Researcher: The target is the cyclin-dependent kinases regulatory subunit from Rhizopus microsporus: MERVQKQKDVLDYEDKITYSSRYFDDIYEYRHVILPLEIARWLPHHGLMTEEECRALGVSQSVGWQHYMVHAPEPHILLFRRERDFLKKYPELAEKMKEEQEAKKREKEEELIKPRERDESMTTLSESSNAKPDAFVPEKP

The starting nanobody, numbered sequentially along its chain, is: EVQLVESGGGVVQPGGSLRLSCVASRITVRNSIIAWYRQTPGNQRDWLATIFPPDITSYADSVKGRFTVSRDNAKNTVYLQMNSLRPEDTALYYCRDLGTGYWGQGTLVTVSS

A model of the two together, with the target as the first chain:
Amino acid sequence: MERVQKQKDVLDYEDKITYSSRYFDDIYEYRHVILPLEIARWLPHHGLMTEEECRALGVSQSVGWQHYMVHAPEPHILLFRRERDFLKKYPELAEKMKEEQEAKKREKEEELIKPRERDESMTTLSESSNAKPDAFVPEKP
Amino acid sequence: EVQLVESGGGVVQPGGSLRLSCVASRITVRNSIIAWYRQTPGNQRDWLATIFPPDITSYADSVKGRFTVSRDNAKNTVYLQMNSLRPEDTALYYCRDLGTGYWGQGTLVTVSS
Repeated sequence: MERVQKQKDVLDYEDKITYSSRYFDDIYEYRHVILPLEIARWLPHHGLMTEEECRALGVSQSVGWQHYMVHAPEPHILLFRRERDFLKKYPELAEKMKEEQEAKKREKEEELIKPRERDESMTTLSESSNAKPDAFVPEKP
Repeated sequence: EVQLVESGGGVVQPGGSLRLSCVASRITVRNSIIAWYRQTPGNQRDWLATIFPPDITSYADSVKGRFTVSRDNAKNTVYLQMNSLRPEDTALYYCRDLGTGYWGQGTLVTVSS
């Protein structure tokens, strides 16, 4: 019941997620992502999320971003960082991580399609999740 | 060492306005997340407003519509414009760099008739 409502909210509002451009210091590149209220209600009560957990909320970005800090008054603004020039420095690792994420996405979609899980409402989670990869246009560089 | 220096505090009548400044050194405010807080004696610091790169802003309900956060990247300075001040706005005001956790020393604002 609750899981179905979460999946529905993500499907309905993932296009309303706002992505900042990147900003930098000497060590890291950063970005932040602003969740609409309808998705933000599903944030965990305590603390930081894994990359997989962020993607489960509809966040669509390249691999390697770490949810590194929570600003408690505004937890719906997700603060991300990764090593500066991560994709350029670690292209083989990044490709491996991308393949793992795509495999997990495919496995999840197959699980939702199986009818014995008795979830007609889960079909509204539908194949829209295929828009993830390069849909991360807001990150300019 | 990162330093944040607040200024612009003072005594003002109810309904008045003040602009606080937070001048940063050894960080670049263009790339920083800077927040304003205030504190009264015996209480924890209350969050008021945040400015994120490039210029995303957010506000606590208690000050929304009255306070505006902004920055001037050329001066490496973040501002808090406070309008329609009330006696309950009397406090010590701080800026904070959320990335490093460093606080300024604070600037006192007193709103009294």

Modeller: All structures and binding outcomes here are computational predictions, not experimental measurements.

Researcher: With P53E+L98S, does the binder hold onto the target as well as before?

Modeller: No, it is predicted to hold on less well, so the starting design remains the template. The binder's P53, in CDR2, rests against target Y23 and hydrogen-bonds through its backbone to target H32. Its L98, in CDR3, lies against target M69 and H71. The variant cannot be placed reliably. Making both nonpolar contacts polar may be costly, but their effects cannot be separated.

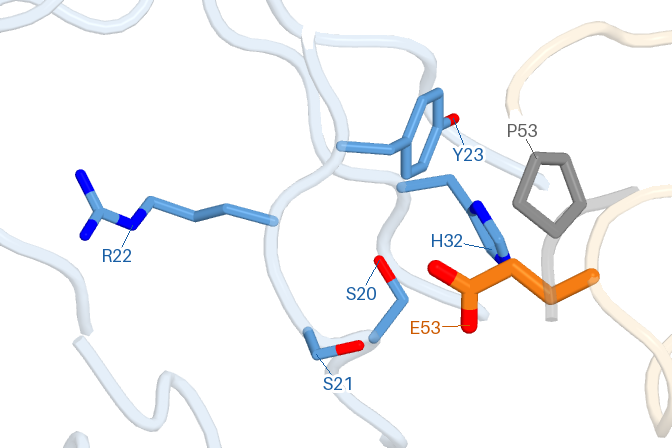
P53E is overlaid on the earlier pose near target Y23 and H32, with the old side chain gray, the new one orange and target residues blue. Each close-up shows one of several predicted models, with close polar atoms joined by dashes; the text counts only contacts that most of the models share.

Researcher: Is I56V+L98V an upgrade or a downgrade?

Modeller: A predicted upgrade, and it becomes the template. In CDR2, binder I56 grazes target H32 and I34, while V56 grazes only I34. Binder V98 keeps leucine's contacts with target M69 and H71. Smaller hydrophobic side chains may fit more comfortably, though the contacts reveal neither a clear cause nor which mutation helps.

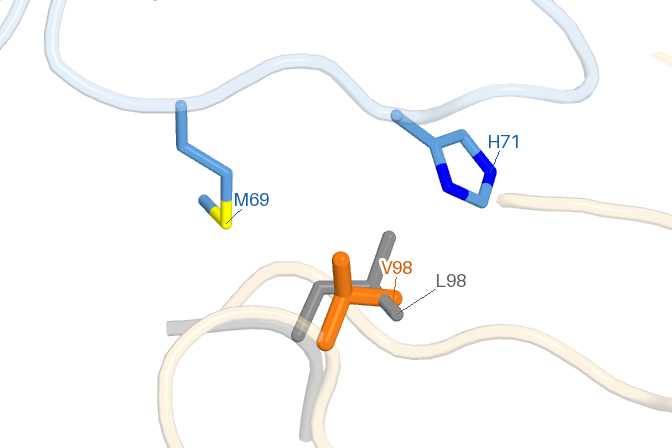
L98V is shown with target M69 and H71.

Researcher: Would F52N+P54H strengthen the binder's grip?

Modeller: No, the modelled grip is far weaker, and the template stays. In CDR2, binder F52 sits against target H32 and I77, while binder P54 makes no consistent contact. No dependable pose emerges for the variant. Losing the aromatic ring could remove packing, and losing proline could loosen the loop.

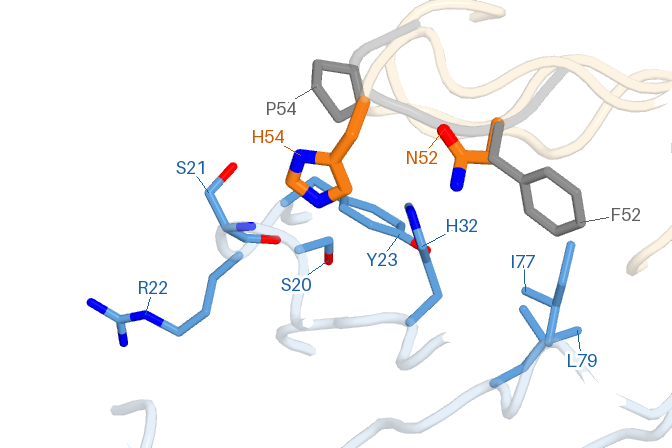
F52N+P54H is overlaid on the earlier pose near target Y23, H32, I77 and L79.

Researcher: Is the S58H version a better binder than the template?

Modeller: No, it is predicted to be poorer and is set aside. The binder's S58, in CDR2, hydrogen-bonds to E74 in a target loop. Histidine keeps that bond and adds packing against E74, so the contacts alone do not explain the decline.

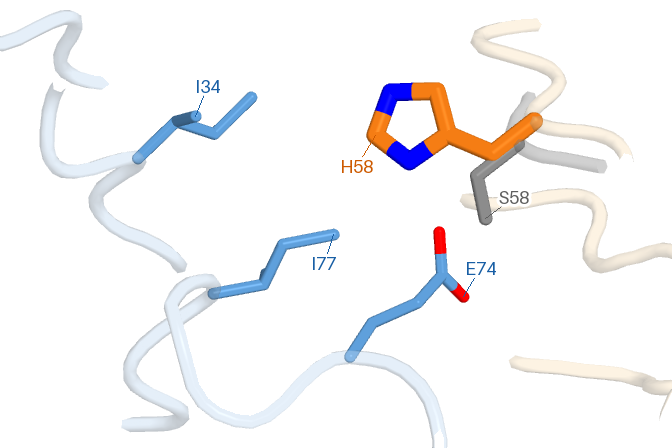
S58H is shown with target I34, E74 and I77.

Researcher: With S58K instead, does the binder hold on as well as the template?

Modeller: No, it is expected to hold on far less well, so serine stays. Lysine might seem a natural partner for the target's acidic E74, yet serine's hydrogen bond gives way to an uncertain pose. Perhaps lysine is too long to use this partner.

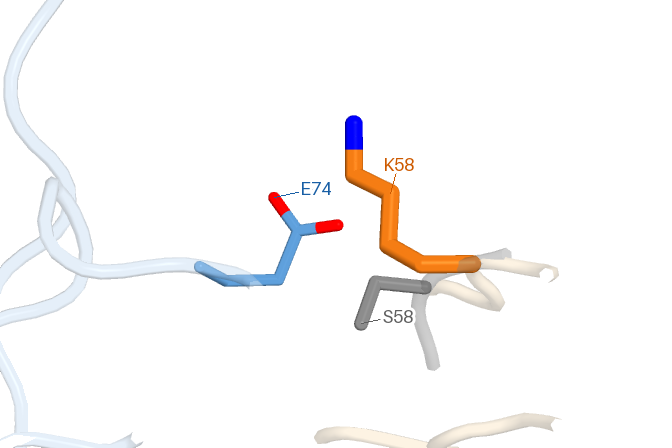
S58K is shown with target E74.

Researcher: For binding, is P53I an upgrade or a downgrade?

Modeller: A large predicted downgrade, so it is dropped. Proline's contacts with target Y23 and H32 have no trustworthy counterpart, because the variant's placement is unresolved. Isoleucine is also nonpolar, which suggests that proline's shape or backbone constraint matters.

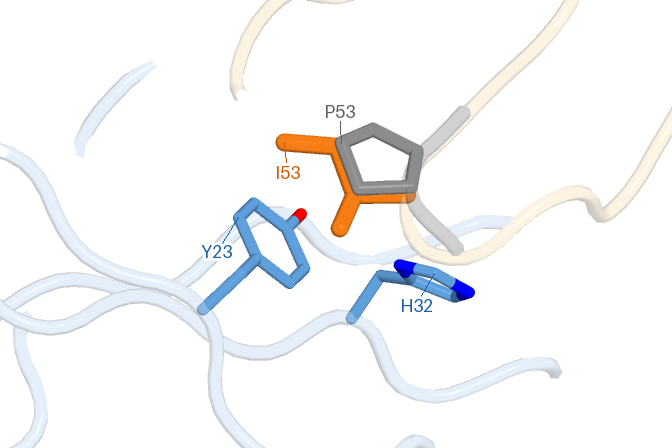
P53I is overlaid on the earlier pose beside target Y23 and H32.

Researcher: Would P53Y tighten the grip?

Modeller: No, it greatly weakens the computed grip, and proline stays. Tyrosine could in principle stack on target Y23, but again there is no reliable pose. Every replacement tried here fits the idea that proline shapes CDR2 for its backbone bond to target H32.

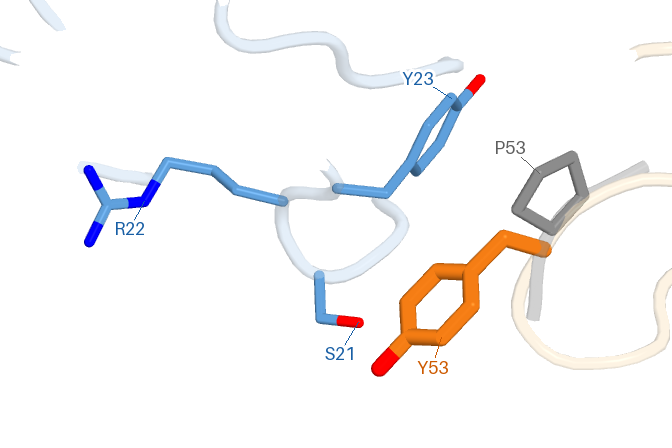
P53Y is overlaid on the earlier pose beside target S21, R22 and Y23.

Researcher: Does F52Y make a better binder than the template?

Modeller: Yes, a far better one in the predictions, and it joins I56V+L98V in the template. Binder Y52 retains phenylalanine's packing against target H32 and I77, extends it to E74 and L79, and hydrogen-bonds to E74. The likely benefit is a ring that still covers the target's strand residues, with a hydroxyl that reaches a polar neighbour.

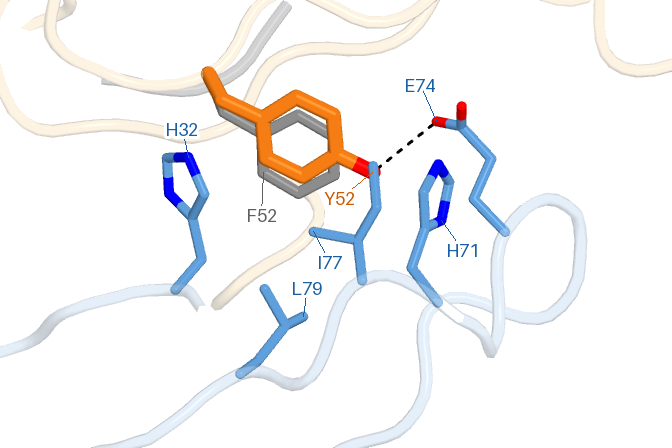
F52Y is shown with target H32, H71, E74, I77 and L79.

Researcher: Does the N31D+A35S variant hold on as well as this template?

Modeller: No, its predicted hold is much weaker, and neither CDR1 mutation is kept. Binder N31 hydrogen-bonds to the backbone of target F24, whereas D31 only brushes target S21, Y23 and H32. Binder position 35 skims target H71 as either alanine or serine. The pose shifts, and binder T50 loses its packing against that histidine. This round alone cannot assign the loss to either mutation.

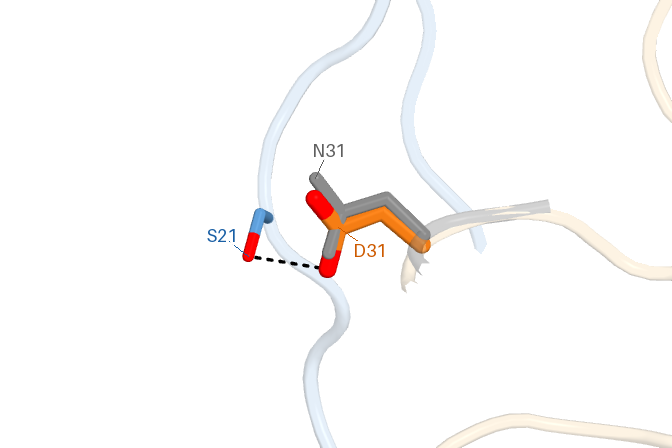
N31D is shown near target S21, with the old binder overlaid on the new pose.

Researcher: Is A35N an upgrade or a downgrade?

Modeller: A large computed downgrade, so alanine stays. Binder A35 only just reaches target H71, and the asparagine variant has no convincing placement. This position may lack room for a larger, polar group.

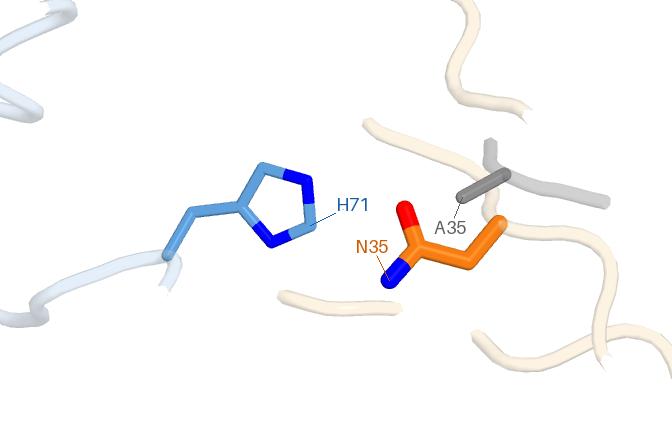
A35N is shown with target H71.

Researcher: Would I33E strengthen binding?

Modeller: No, predicted binding falls sharply, and the template is unchanged. The binder's I33, in CDR1, nestles against L79 on a target strand; with glutamate, the pose is uncertain. Burying a charge against that hydrophobic surface is probably unfavorable.

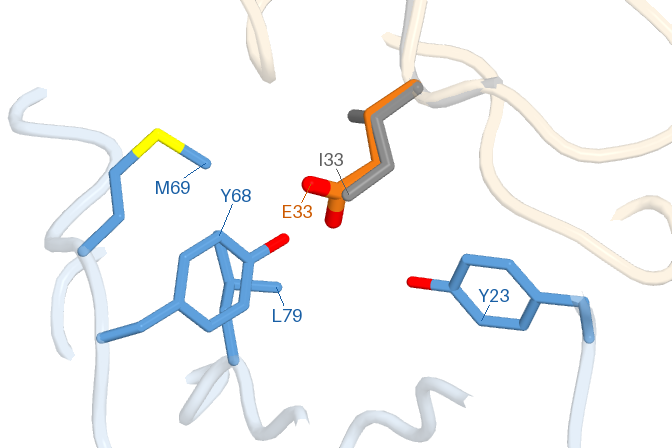
I33E is overlaid on the earlier pose near target Y23, Y68, M69 and L79.

Researcher: Is the V98F version a better binder?

Modeller: No, it is modelled as far poorer, so valine stays. Phenylalanine keeps valine's contacts with target M69 and H71 and adds L79. Elsewhere, binder I33 trades target L79 for Y23, binder W47 meets target H71, and binder G99 gains a backbone hydrogen bond to target R81. However, binder N31 loses its bond to target F24, and binder T50 its packing against target H71. The bulky ring seems to disturb the surrounding fit.

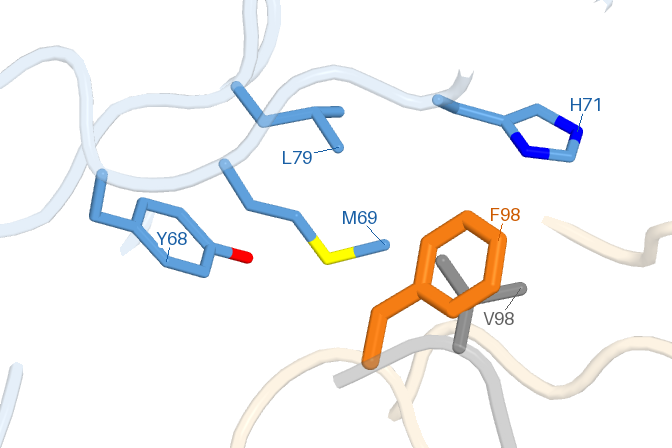
V98F is shown with target Y68, M69, H71 and L79.

Researcher: With N31D alone, does the binder still hold on as well?

Modeller: Yes, about as well in the predictions, and the template keeps N31. Aspartate loses the bond to target F24's backbone and only grazes target Y23 and F24, so that bond appears dispensable. The earlier N31D+A35S loss therefore points to A35S or to the combination.

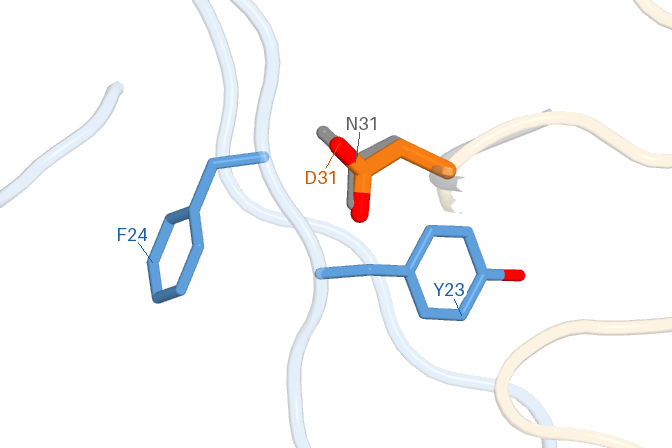
N31D is shown with target Y23 and F24.

Researcher: Is S58N an upgrade or a downgrade?

Modeller: A predicted upgrade, and it enters the template. Asparagine keeps serine's hydrogen bond to target E74 and also presses against it. The pose shifts: binder I33 moves from target L79 to H32 and I77, and binder E1 approaches the like-charged target D26. Binder N31 loses its bond to target F24, and binder W47 its packing against target E74. Histidine made the same kinds of contact on an earlier template and fared worse, so asparagine's compact size may matter.

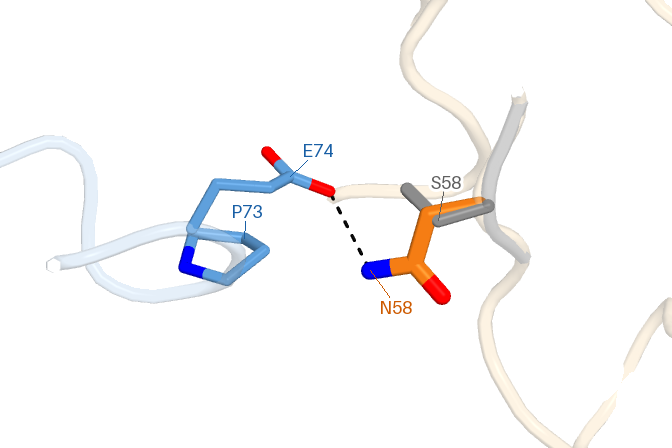
S58N is shown near target P73 and E74, with the old binder overlaid on the new pose.

Researcher: Would T50Q strengthen the grip?

Modeller: No, the expected grip is much weaker, so threonine stays. In CDR2, binder T50 hydrogen-bonds to target H71 and E74 and lies snugly against E74. Glutamine keeps the bonds but loses the packing, and binder Y52 loses a hydrogen bond to target H76. The longer side chain may unsettle its neighbours.

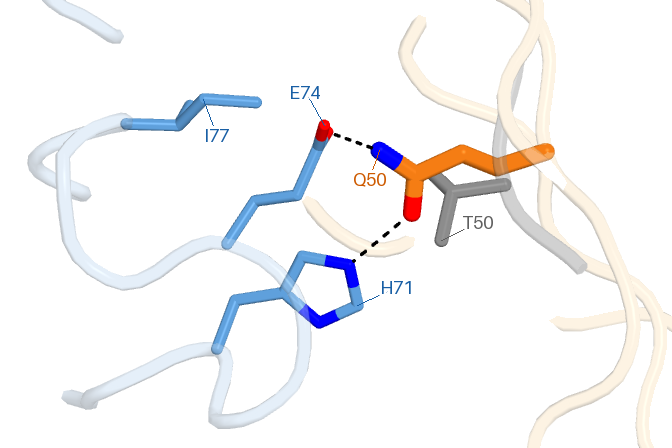
T50Q is shown with target H71, E74 and I77.

Researcher: Which design is best overall?

Modeller: F52Y+I56V+S58N+L98V, which has a confidently modelled interface and is predicted to bind far better than the start: EVQLVESGGGVVQPGGSLRLSCVASRITVRNSIIAWYRQTPGNQRDWLATIYPPDVTNYADSVKGRFTVSRDNAKNTVYLQMNSLRPEDTALYYCRDVGTGYWGQGTLVTVSS

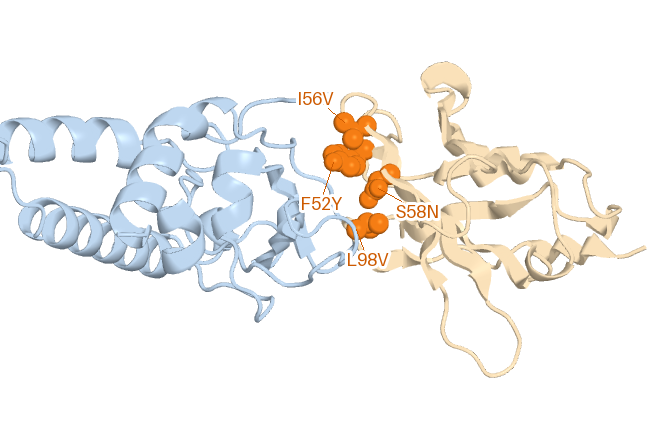
The final complex shows the target in pale blue and the binder in pale orange, with mutated side chains as orange spheres.

Researcher: What does this target want from a binder?

Modeller: The predictions favor hydrophobic packing on its strands and compact hydrogen-bonding groups at its H71 to H76 loop. Binder Y52, the clearest single gain, serves both regions, finally meeting target I34, E74 and I77 and bonding to H76. Binder T50 and N58 supply short polar partners for target E74. Nonpolar binder I33 covers target H32 and I77, and binder V98 covers target H71 and L79. The binder's W47, G99, T100 and Y102 also make contacts, but no round tests them.

The predictions also favor keeping binder P53 and A35. They disfavor a negative charge at binder position 33, a bulky ring at 98, and longer side chains at 50 or 58, even where charges look complementary or contacts are added.